# Nanobody variants against a Marinomonas HPt domain-containing protein

The target is an HPt domain-containing protein from unclassified Marinomonas.

Target sequence, possibly a single domain: MSELIDKKAITLLISQLGLAMVTEVVEAFVPDAQQNVLFLQTHWQMDQGKALRIKSHSLKSSSANIGFKQLSSLAKKLEECCLSNSEHEFNKHREELDELSQVLEASINELALMGLAQRKL

Starting nanobody, numbered sequentially like the target: QVQLQESGGGVVGPGGSLRLACAFSGRSASDFTVAWFRQTPGEERDFVAAIWADDDLTSYGDFVEGRFTITRDNAKNTVNLQMNFLKPEDTADYYCAARTYDRNYRPSEYWGQGTQVTVSS

Predicted starting complex, target first:
Amino acid sequence: MSELIDKKAITLLISQLGLAMVTEVVEAFVPDAQQNVLFLQTHWQMDQGKALRIKSHSLKSSSANIGFKQLSSLAKKLEECCLSNSEHEFNKHREELDELSQVLEASINELALMGLAQRKL
Amino acid sequence: QVQLQESGGGVVGPGGSLRLACAFSGRSASDFTVAWFRQTPGEERDFVAAIWADDDLTSYGDFVEGRFTITRDNAKNTVNLQMNFLKPEDTADYYCAARTYDRNYRPSEYWGQGTQVTVSS
């Protein structure tokens, strides 16, 4: 199941911090996530494995912390590929790699519909 | 196919009330996260209120200040916006919107045609 946003996690954050503060956290996350996604998509080669692992791990963790559930799940799969020694296993999740930017944008747009991100609709 | 139609706009004095309805056809409104936006000519759309699918989590723009209430009416297949204590600055075209995503996370966006709210003495 490809739930874009962890509704329970985001609801808890709103109850703890308020809507305005959660919006600020999301807005701070977005440019960093966009950079990480771009790096992963444009540098996906085995000789970049260490850097790709670092970026995948960072994207996984930051996405999970703010409730970008699907993005975190995809980043976890990519991080696991970076540990492999074979071309086949390194590219096992190429479709997930290609989906990263679409999932990020869909997740941001879901939150924008709820007033938690600034997007022109 | 999904269609959204707003109704309930009109002219009211300051401090008055209006109830907007967003009627869904083609699919159940309960399947969507639904939002109200407003717009004045030459300005960007403002987020007013949203209600999340399934669990009816709600959010409101800061300018609402407790004056508006968004609700879902499954029997009428509508999402409604109760607007109380209306001010001249609430004058705008009000739109409802819903969004879905396909298996490739490509959005389909559904908007009503808008209903005008005018608050004047």
């Amino acid at each position: 199941m490809s739930e874009l946003i962890d509704k329970k996690a985001i609801t808890l954050l709103i109850s703890q911090l308020g809507l305005a503060m959660v919006t600020e956290v999301v807005e701070a996350f977005v440019p960093d996530a966009q950079q990480n996604v771009l790096f992963l998509q444009t540098h996906w080669q085995m000789d970049q494995g260490k850097a790709l692992r670092i970026k995948s791990h960072s994207l996984k963790s930051s996405s999970a912390n703010i409730g970008f559930k699907q993005l975190s799940s995809l980043a976890k799969k990519l991080e696991e590929c970076c540990l492999s020694n074979s071309e086949h296993e390194f590219n096992k999740h190429r479709e997930e790699l290609d989906e990263l930017s679409q999932v990020l944008e869909a997740s941001i747009n879901e939150l924008a519909l709820m007033g938690l991100a600034q997007r022109k609709l | 196919q999904v269609q959204l139609q707003e109704s309930g706009g009109g002219v009211v004095g300051p401090g008055g009330s209006l109830r907007l309805a967003c009627a869904f056809s083609g699919r159940s409104a309960s399947d969507f996260t639904v939002a109200w936006f407003r717009q004045t000519p030459g300005e960007e759309r403002d987020f007013v209120a949203a209600i999340w699918a399934d669990d009816d989590l709600t959010s409101y723009g800061d300018f609402v200040e407790g004056r508006f209430t968004i609700t879902r009416d499954n029997a009428k297949n509508t999402v409604n916006l109760q607007m109380n204590f209306l001010k001249p600055e609430d004058t705008a075209d009000y739109y409802c919107a819903a969004r879905t995503y396909d298996r490739n996370y490509r959005p389909s966006e559904y908007w009503g045609q808008g209903t005008q709210v005018t608050v004047s003495s």

All structures and binding outcomes here are computed, and none is measured.

## D54F/N104K

Carrying D54F/N104K, the binder is predicted to bind about as well as the parent sequence, which is retained. In CDR2, D54 only grazes target K7, and phenylalanine finds no stable contact. In CDR3, N104 brushes target Q102, while lysine brushes both Q102 and E99. Both positions appear too peripheral for these changes to matter much.

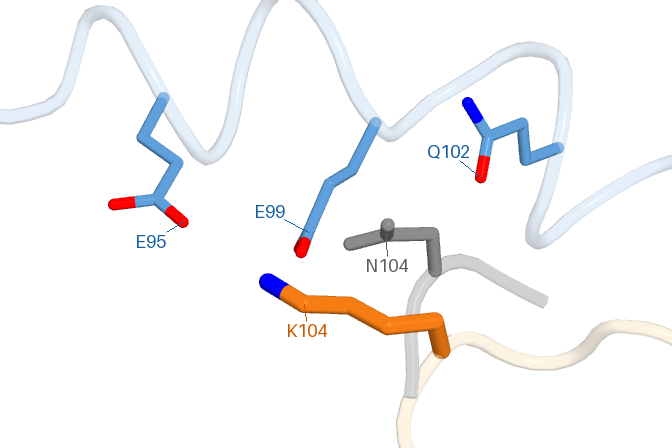
N104K beside target E95, E99 and Q102, with the old side chain gray, the new one orange and target residues blue. These views use one predicted model apiece and draw its polar contacts as dashes; the text counts only contacts that most of the models share.

## W52D/S59L

Swapping in W52D/S59L is expected to weaken binding, and the variant is dropped. In the parent sequence, CDR2 residue W52 lies against target I5, K7, E110 and M114, and S59 hydrogen-bonds to the M114 backbone. The variant cannot be placed reliably on the target. Losing the broad indole surface, the serine hydroxyl or both could account for the decline.

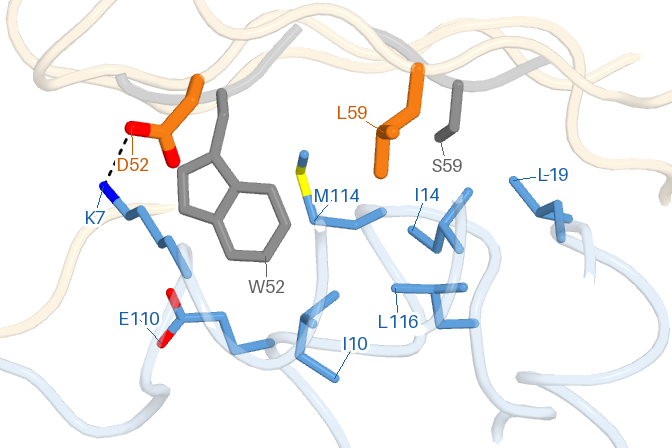
W52D/S59L with target K7, I10, E110 and M114.

## A50P/I51L/L57I

The modeled change A50P/I51L/L57I appears to impair binding severely and is discarded. Of these CDR2 residues, A50 rests against target M114, I51 makes no lasting contact and L57 just reaches target T11. The variant's binding mode is uncertain. Proline may distort the strand carrying position 50, although its effect cannot be separated from those of the conservative substitutions.

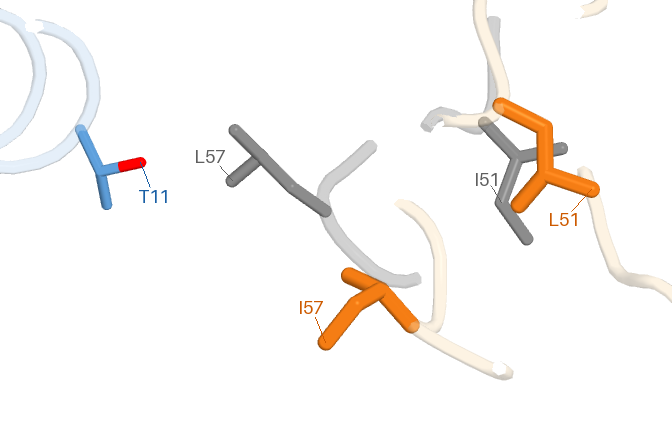
L57I and I51L near target T11, with the variant overlaid on the earlier design's pose.

## S59R/Y105N

The S59R/Y105N variant greatly reduces predicted binding and is not kept. Binder S59 originally bonds to the target M114 backbone, while Y105 in CDR3 contacts target L4, Q70 and V103 and hydrogen-bonds to Q70. No dependable complex emerges. Arginine may be too long for the serine's site, and asparagine offers much less packing surface than tyrosine.

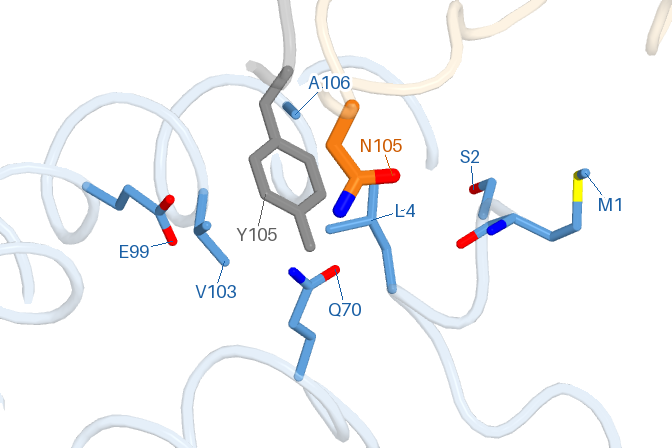
Y105N with target L4, Q70, V103 and A106.

## D55E/R99L

Carrying D55E/R99L, the binder is predicted to bind better, and it becomes the parent sequence. CDR2 position 55 remains at the fringe of target K7. In CDR3, R99 lies against target N109 and L113, and leucine keeps that packing while adding E110. A nonpolar side chain plausibly suits the helix face around L113 better than a charged one, though D55E may also contribute.

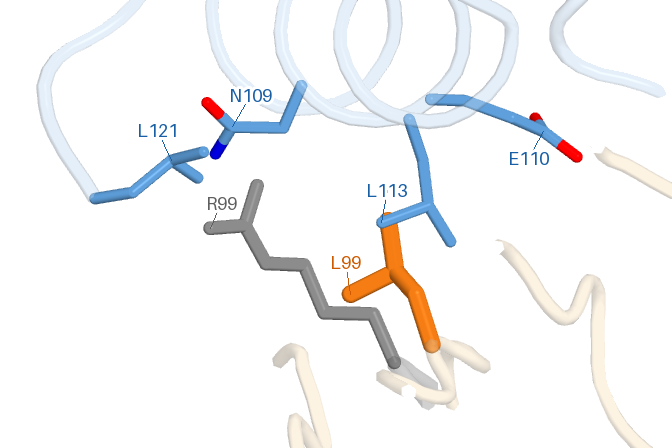
R99L with target N109, E110, L113 and L121.

## T33I/L57P/L99E

Swapping in T33I/L57P/L99E should leave a far weaker binder, so the parent sequence stands. There, T33 in CDR1 contacts target L113 and M114, L57 now rests on target K7 and T11, and L99 covers target N109, E110 and L113. The variant has no trustworthy pose. Glutamate could be repelled by target E110, but crowding by isoleucine or a proline-induced change in CDR2 is also possible.

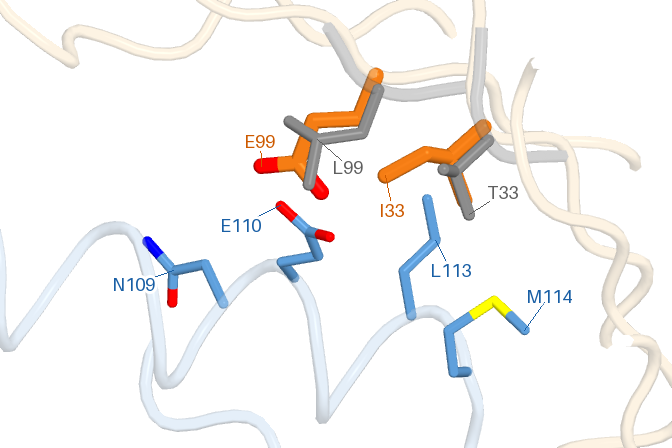
T33I and L99E with target N109, E110, L113 and M114.

## Y101N/N104D

In the model, Y101N/N104D appears to impair binding sharply, and the variant is set aside. CDR3 residue Y101 sits against target L4 and A106 and hydrogen-bonds to the A106 backbone, whereas N104 only skims target Q102. The variant's placement is unresolved. In this loop context, the shorter asparagine may fail to make up for the tyrosine's contacts.

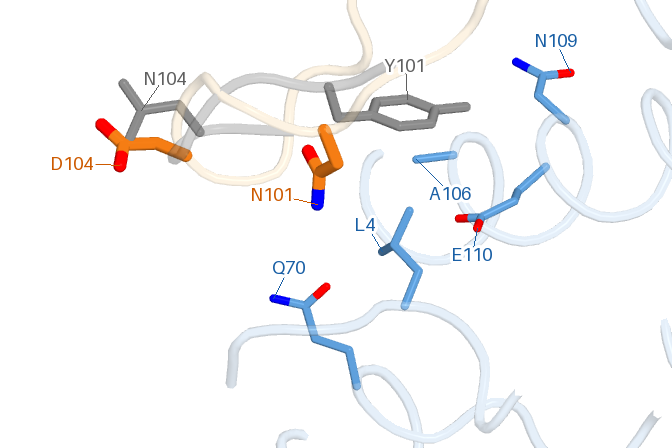
Y101N/N104D with target L4, Q70, A106 and E110.

## A50G/Y105H

The A50G/Y105H variant does essentially nothing to predicted binding, and the parent sequence is unchanged. Glycine loses most of the contact that A50 makes with target M114, while binder framework residue F47 gains contact with target L113. H105 gives up target L4 but preserves the hydrogen bond to Q70 and the packing against Q70 and V103. A smaller polar ring thus seems able to do much of the tyrosine's work.

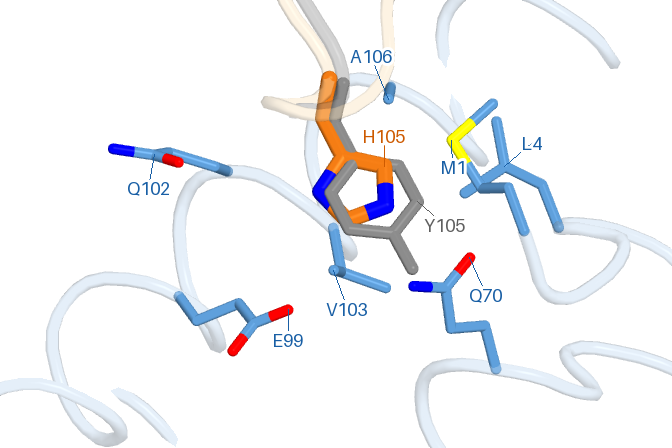
Y105H with target L4, Q70 and V103.

## L57P/Y105Q

Carrying L57P/Y105Q, the binder is computed to bind far worse than the parent sequence, which is kept. The substitutions replace the leucine against target K7 and T11 and the ring against target L4, Q70 and V103, and no reliable pose results. Glutamine can form hydrogen bonds but may pack less well than a ring. L57P also occurs in an earlier, much weaker prediction, so either could be responsible.

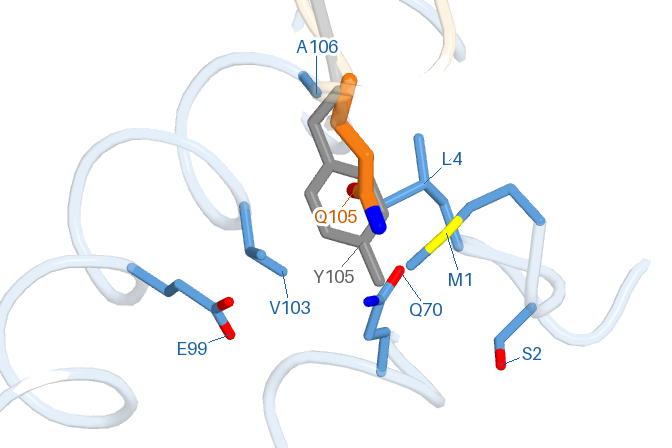
Y105Q with target L4, Q70, V103 and A106.

## T33L/Y101M/R103Y

Swapping in T33L/Y101M/R103Y is expected to weaken binding greatly, and none of the substitutions is retained. The variant's contacts cannot be assigned with confidence. Leucine may crowd the site that T33 occupies against target L113 and M114, and methionine cannot reproduce the hydroxyl bond of Y101 to the target A106 backbone. R103, in CDR3, originally has only marginal contact with target M1.

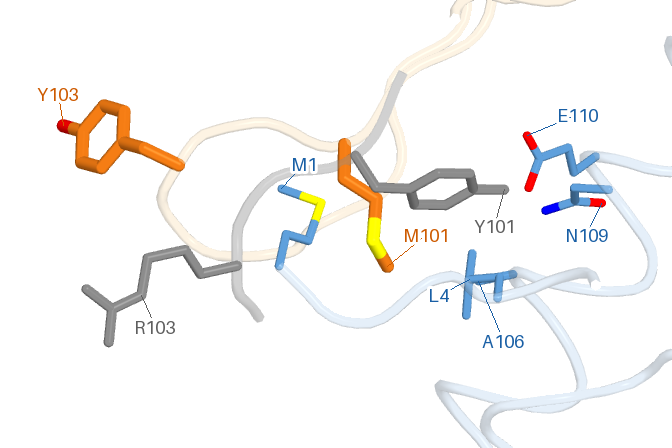
Y101M and R103Y near target M1, L4 and A106, with the variant overlaid on the earlier design's pose.

## Y101G/R103Y

The modeled pair Y101G/R103Y appears to impair binding severely and is also dropped. Glycine removes the side chain that meets target L4 and A106 and may loosen CDR3, and no well-defined complex is obtained. R103 contributes little direct contact, but R103Y is shared with the preceding variant and cannot be excluded as a cause.

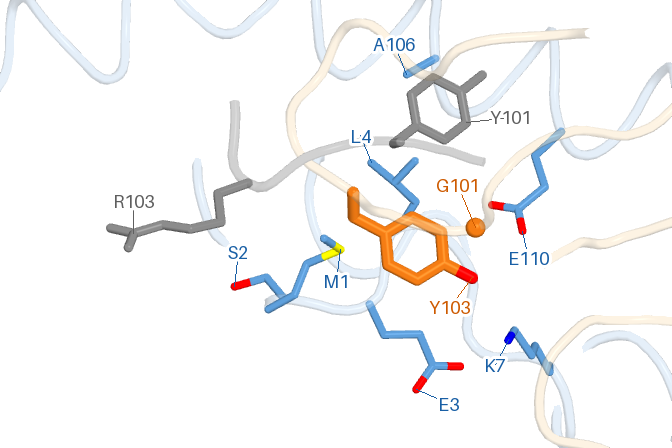
Y101G/R103Y near target M1, L4, A106 and E110, with the variant overlaid on the earlier design's pose.

## Y101N/N104D/P107S

The Y101N/N104D/P107S variant improves predicted binding and becomes the parent sequence. N101 keeps contact with target L4 and hydrogen-bonds to target E110 in place of the A106 backbone, while D104 stays marginal to target Q102. In CDR3, P107 has no persistent contact, but serine both packs against and hydrogen-bonds to target N109.

Because Y101N/N104D alone is predicted to be far worse, P107S accounts for the reversal in this background. The new bond may be responsible, or removing proline may let the loop position N101 more favorably.

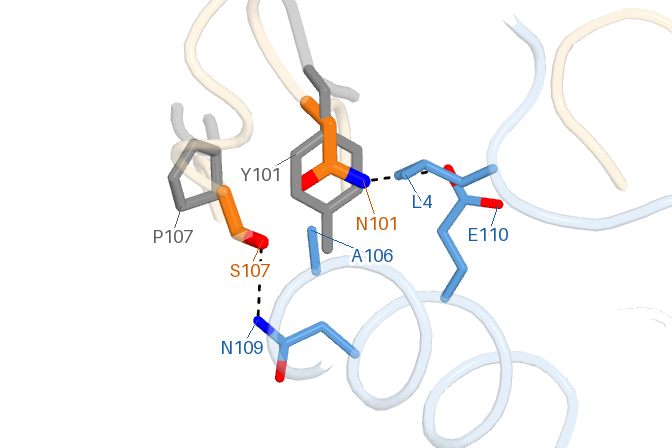
Y101N and P107S with target L4, A106, N109 and E110.

## V34F/L99I

Carrying V34F/L99I, the binder is predicted to bind worse, and the parent sequence is retained. In CDR1, the faint contact of V34 with target L113 disappears with phenylalanine. I99 still meets target N109 and L113 but loses E110. Isoleucine's branching close to the backbone may fit this helix less well, or the bulky F34 may disturb the nanobody itself.

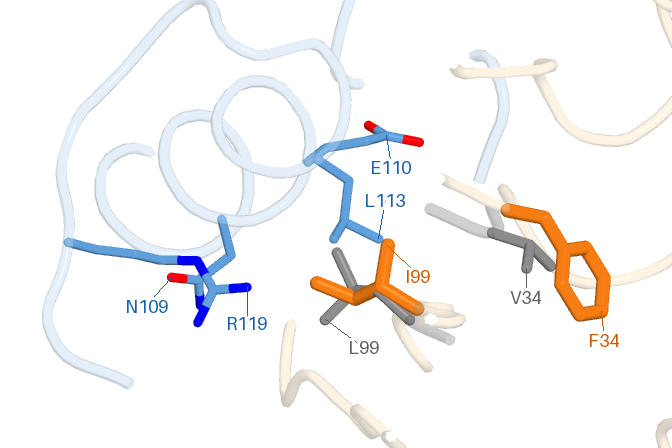
V34F/L99I with target N109, E110, L113 and R119.

## A35G/L99Y

Swapping in A35G/L99Y should give a weaker binder, and the variant is not adopted. Glycine in CDR1 largely gives up the packing of A35 against target L113. Y99 keeps the leucine's contacts and adds a hydrogen bond to the target A106 backbone. Binder T33 trades target L113 for packing and a hydrogen bond at E110, and binder Y105 gains target E99. However, the N101 bond to target E110 and the S107 bond to target N109 are lost. These losses and the thinner coverage of L113 seem to outweigh the gains.

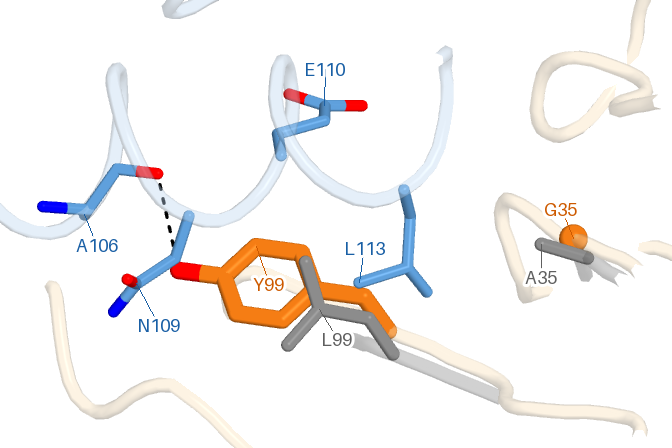
A35G/L99Y with target A106, N109, E110 and L113.

## T33N/N101Y

As modeled, T33N/N101Y appears to impair binding, so the parent sequence stays. N33 keeps target M114 and hydrogen-bonds to E110 but loses L113. The restored Y101 spreads over target M1, L4, A106 and E110, with hydrogen bonding to A106 and E110, while binder S107 loses its hold on target N109. As in the preceding variant, added contacts may not compensate for those lost at L113 and N109.

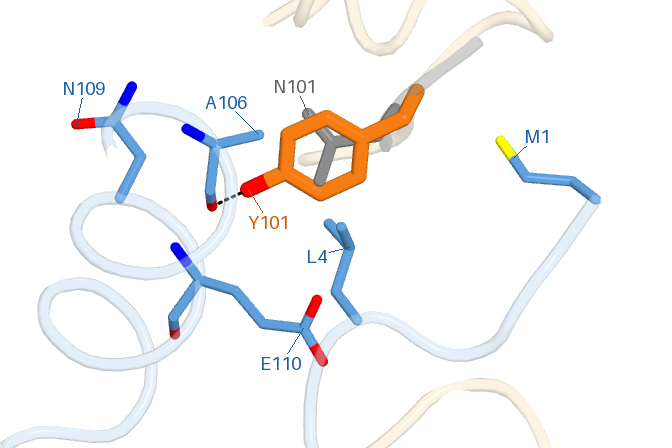
N101Y with target M1, L4, A106, N109 and E110.

## V34S/I51M

The V34S/I51M variant improves predicted binding and is carried forward. Binder position 34 remains only loosely in touch with target L113, as does position 51 with target M114, and framework residue F37 loses its contact with L113. The contacts do not explain the gain. Both positions usually face the nanobody core, so an indirect effect on the loops is possible.

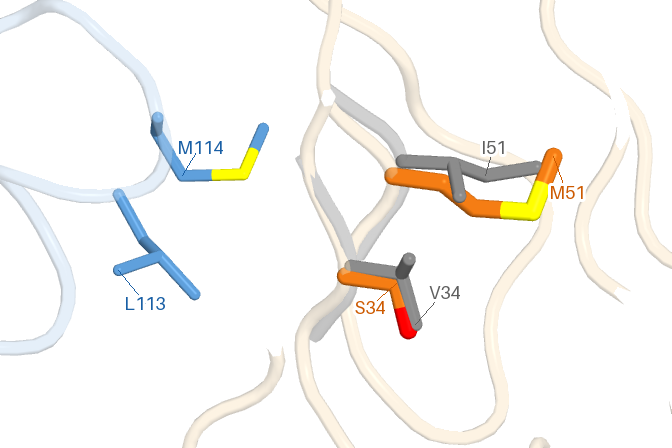
V34S/I51M with target L113 and M114.

## Final design

The best design carries V34S/I51M/D55E/R99L/Y101N/N104D/P107S. It is predicted to bind far better than the starting nanobody, with a confidently modeled interface.

Final sequence: QVQLQESGGGVVGPGGSLRLACAFSGRSASDFTSAWFRQTPGEERDFVAAMWADEDLTSYGDFVEGRFTITRDNAKNTVNLQMNFLKPEDTADYYCAALTNDRDYRSSEYWGQGTQVTVSS

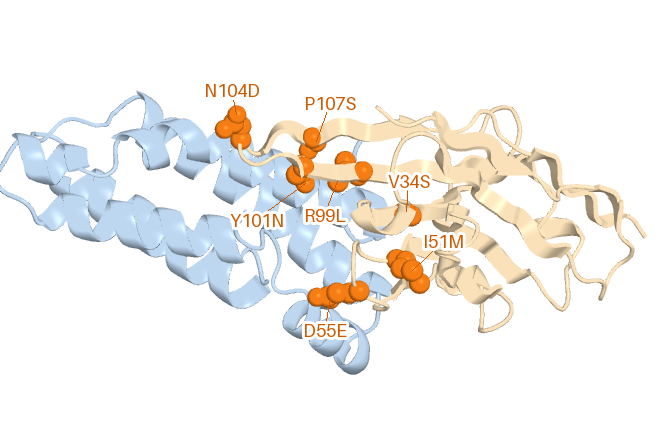
The final complex, with the target pale blue, the binder pale orange and side chains that differ from the start as orange spheres.

## What the predictions favor

The predictions favor close, largely nonpolar coverage of target L113 and M114. Small binder residues T33, A35 and A50 supply it together with F47 and L99, while S59 bonds to the M114 backbone. The large W52 ring spans target I5, K7, E110, L111 and M114, with E55 and L57 also against K7. Leucine is the best-supported choice at binder position 99.

In CDR3, short polar side chains are favored in combination, with N101 bonding to target E110 and S107 to target N109. Position 105 seems to need a ring that can hydrogen-bond to target Q70 and pack against V103, whether tyrosine or histidine. At the edge, binder E109 forms a salt bridge with target R119, and W111 contacts target L121. Serine at binder position 34 and methionine at 51 are favored as a pair.

The changes to avoid are proline at binder positions 50 or 57, larger residues at 33 or 59, loss of the ring at 52 or 105, an acidic residue at 99, and replacement of Y101 while P107 remains. Each occurs only alongside other substitutions, so these cautions are inferences from the weaker predictions.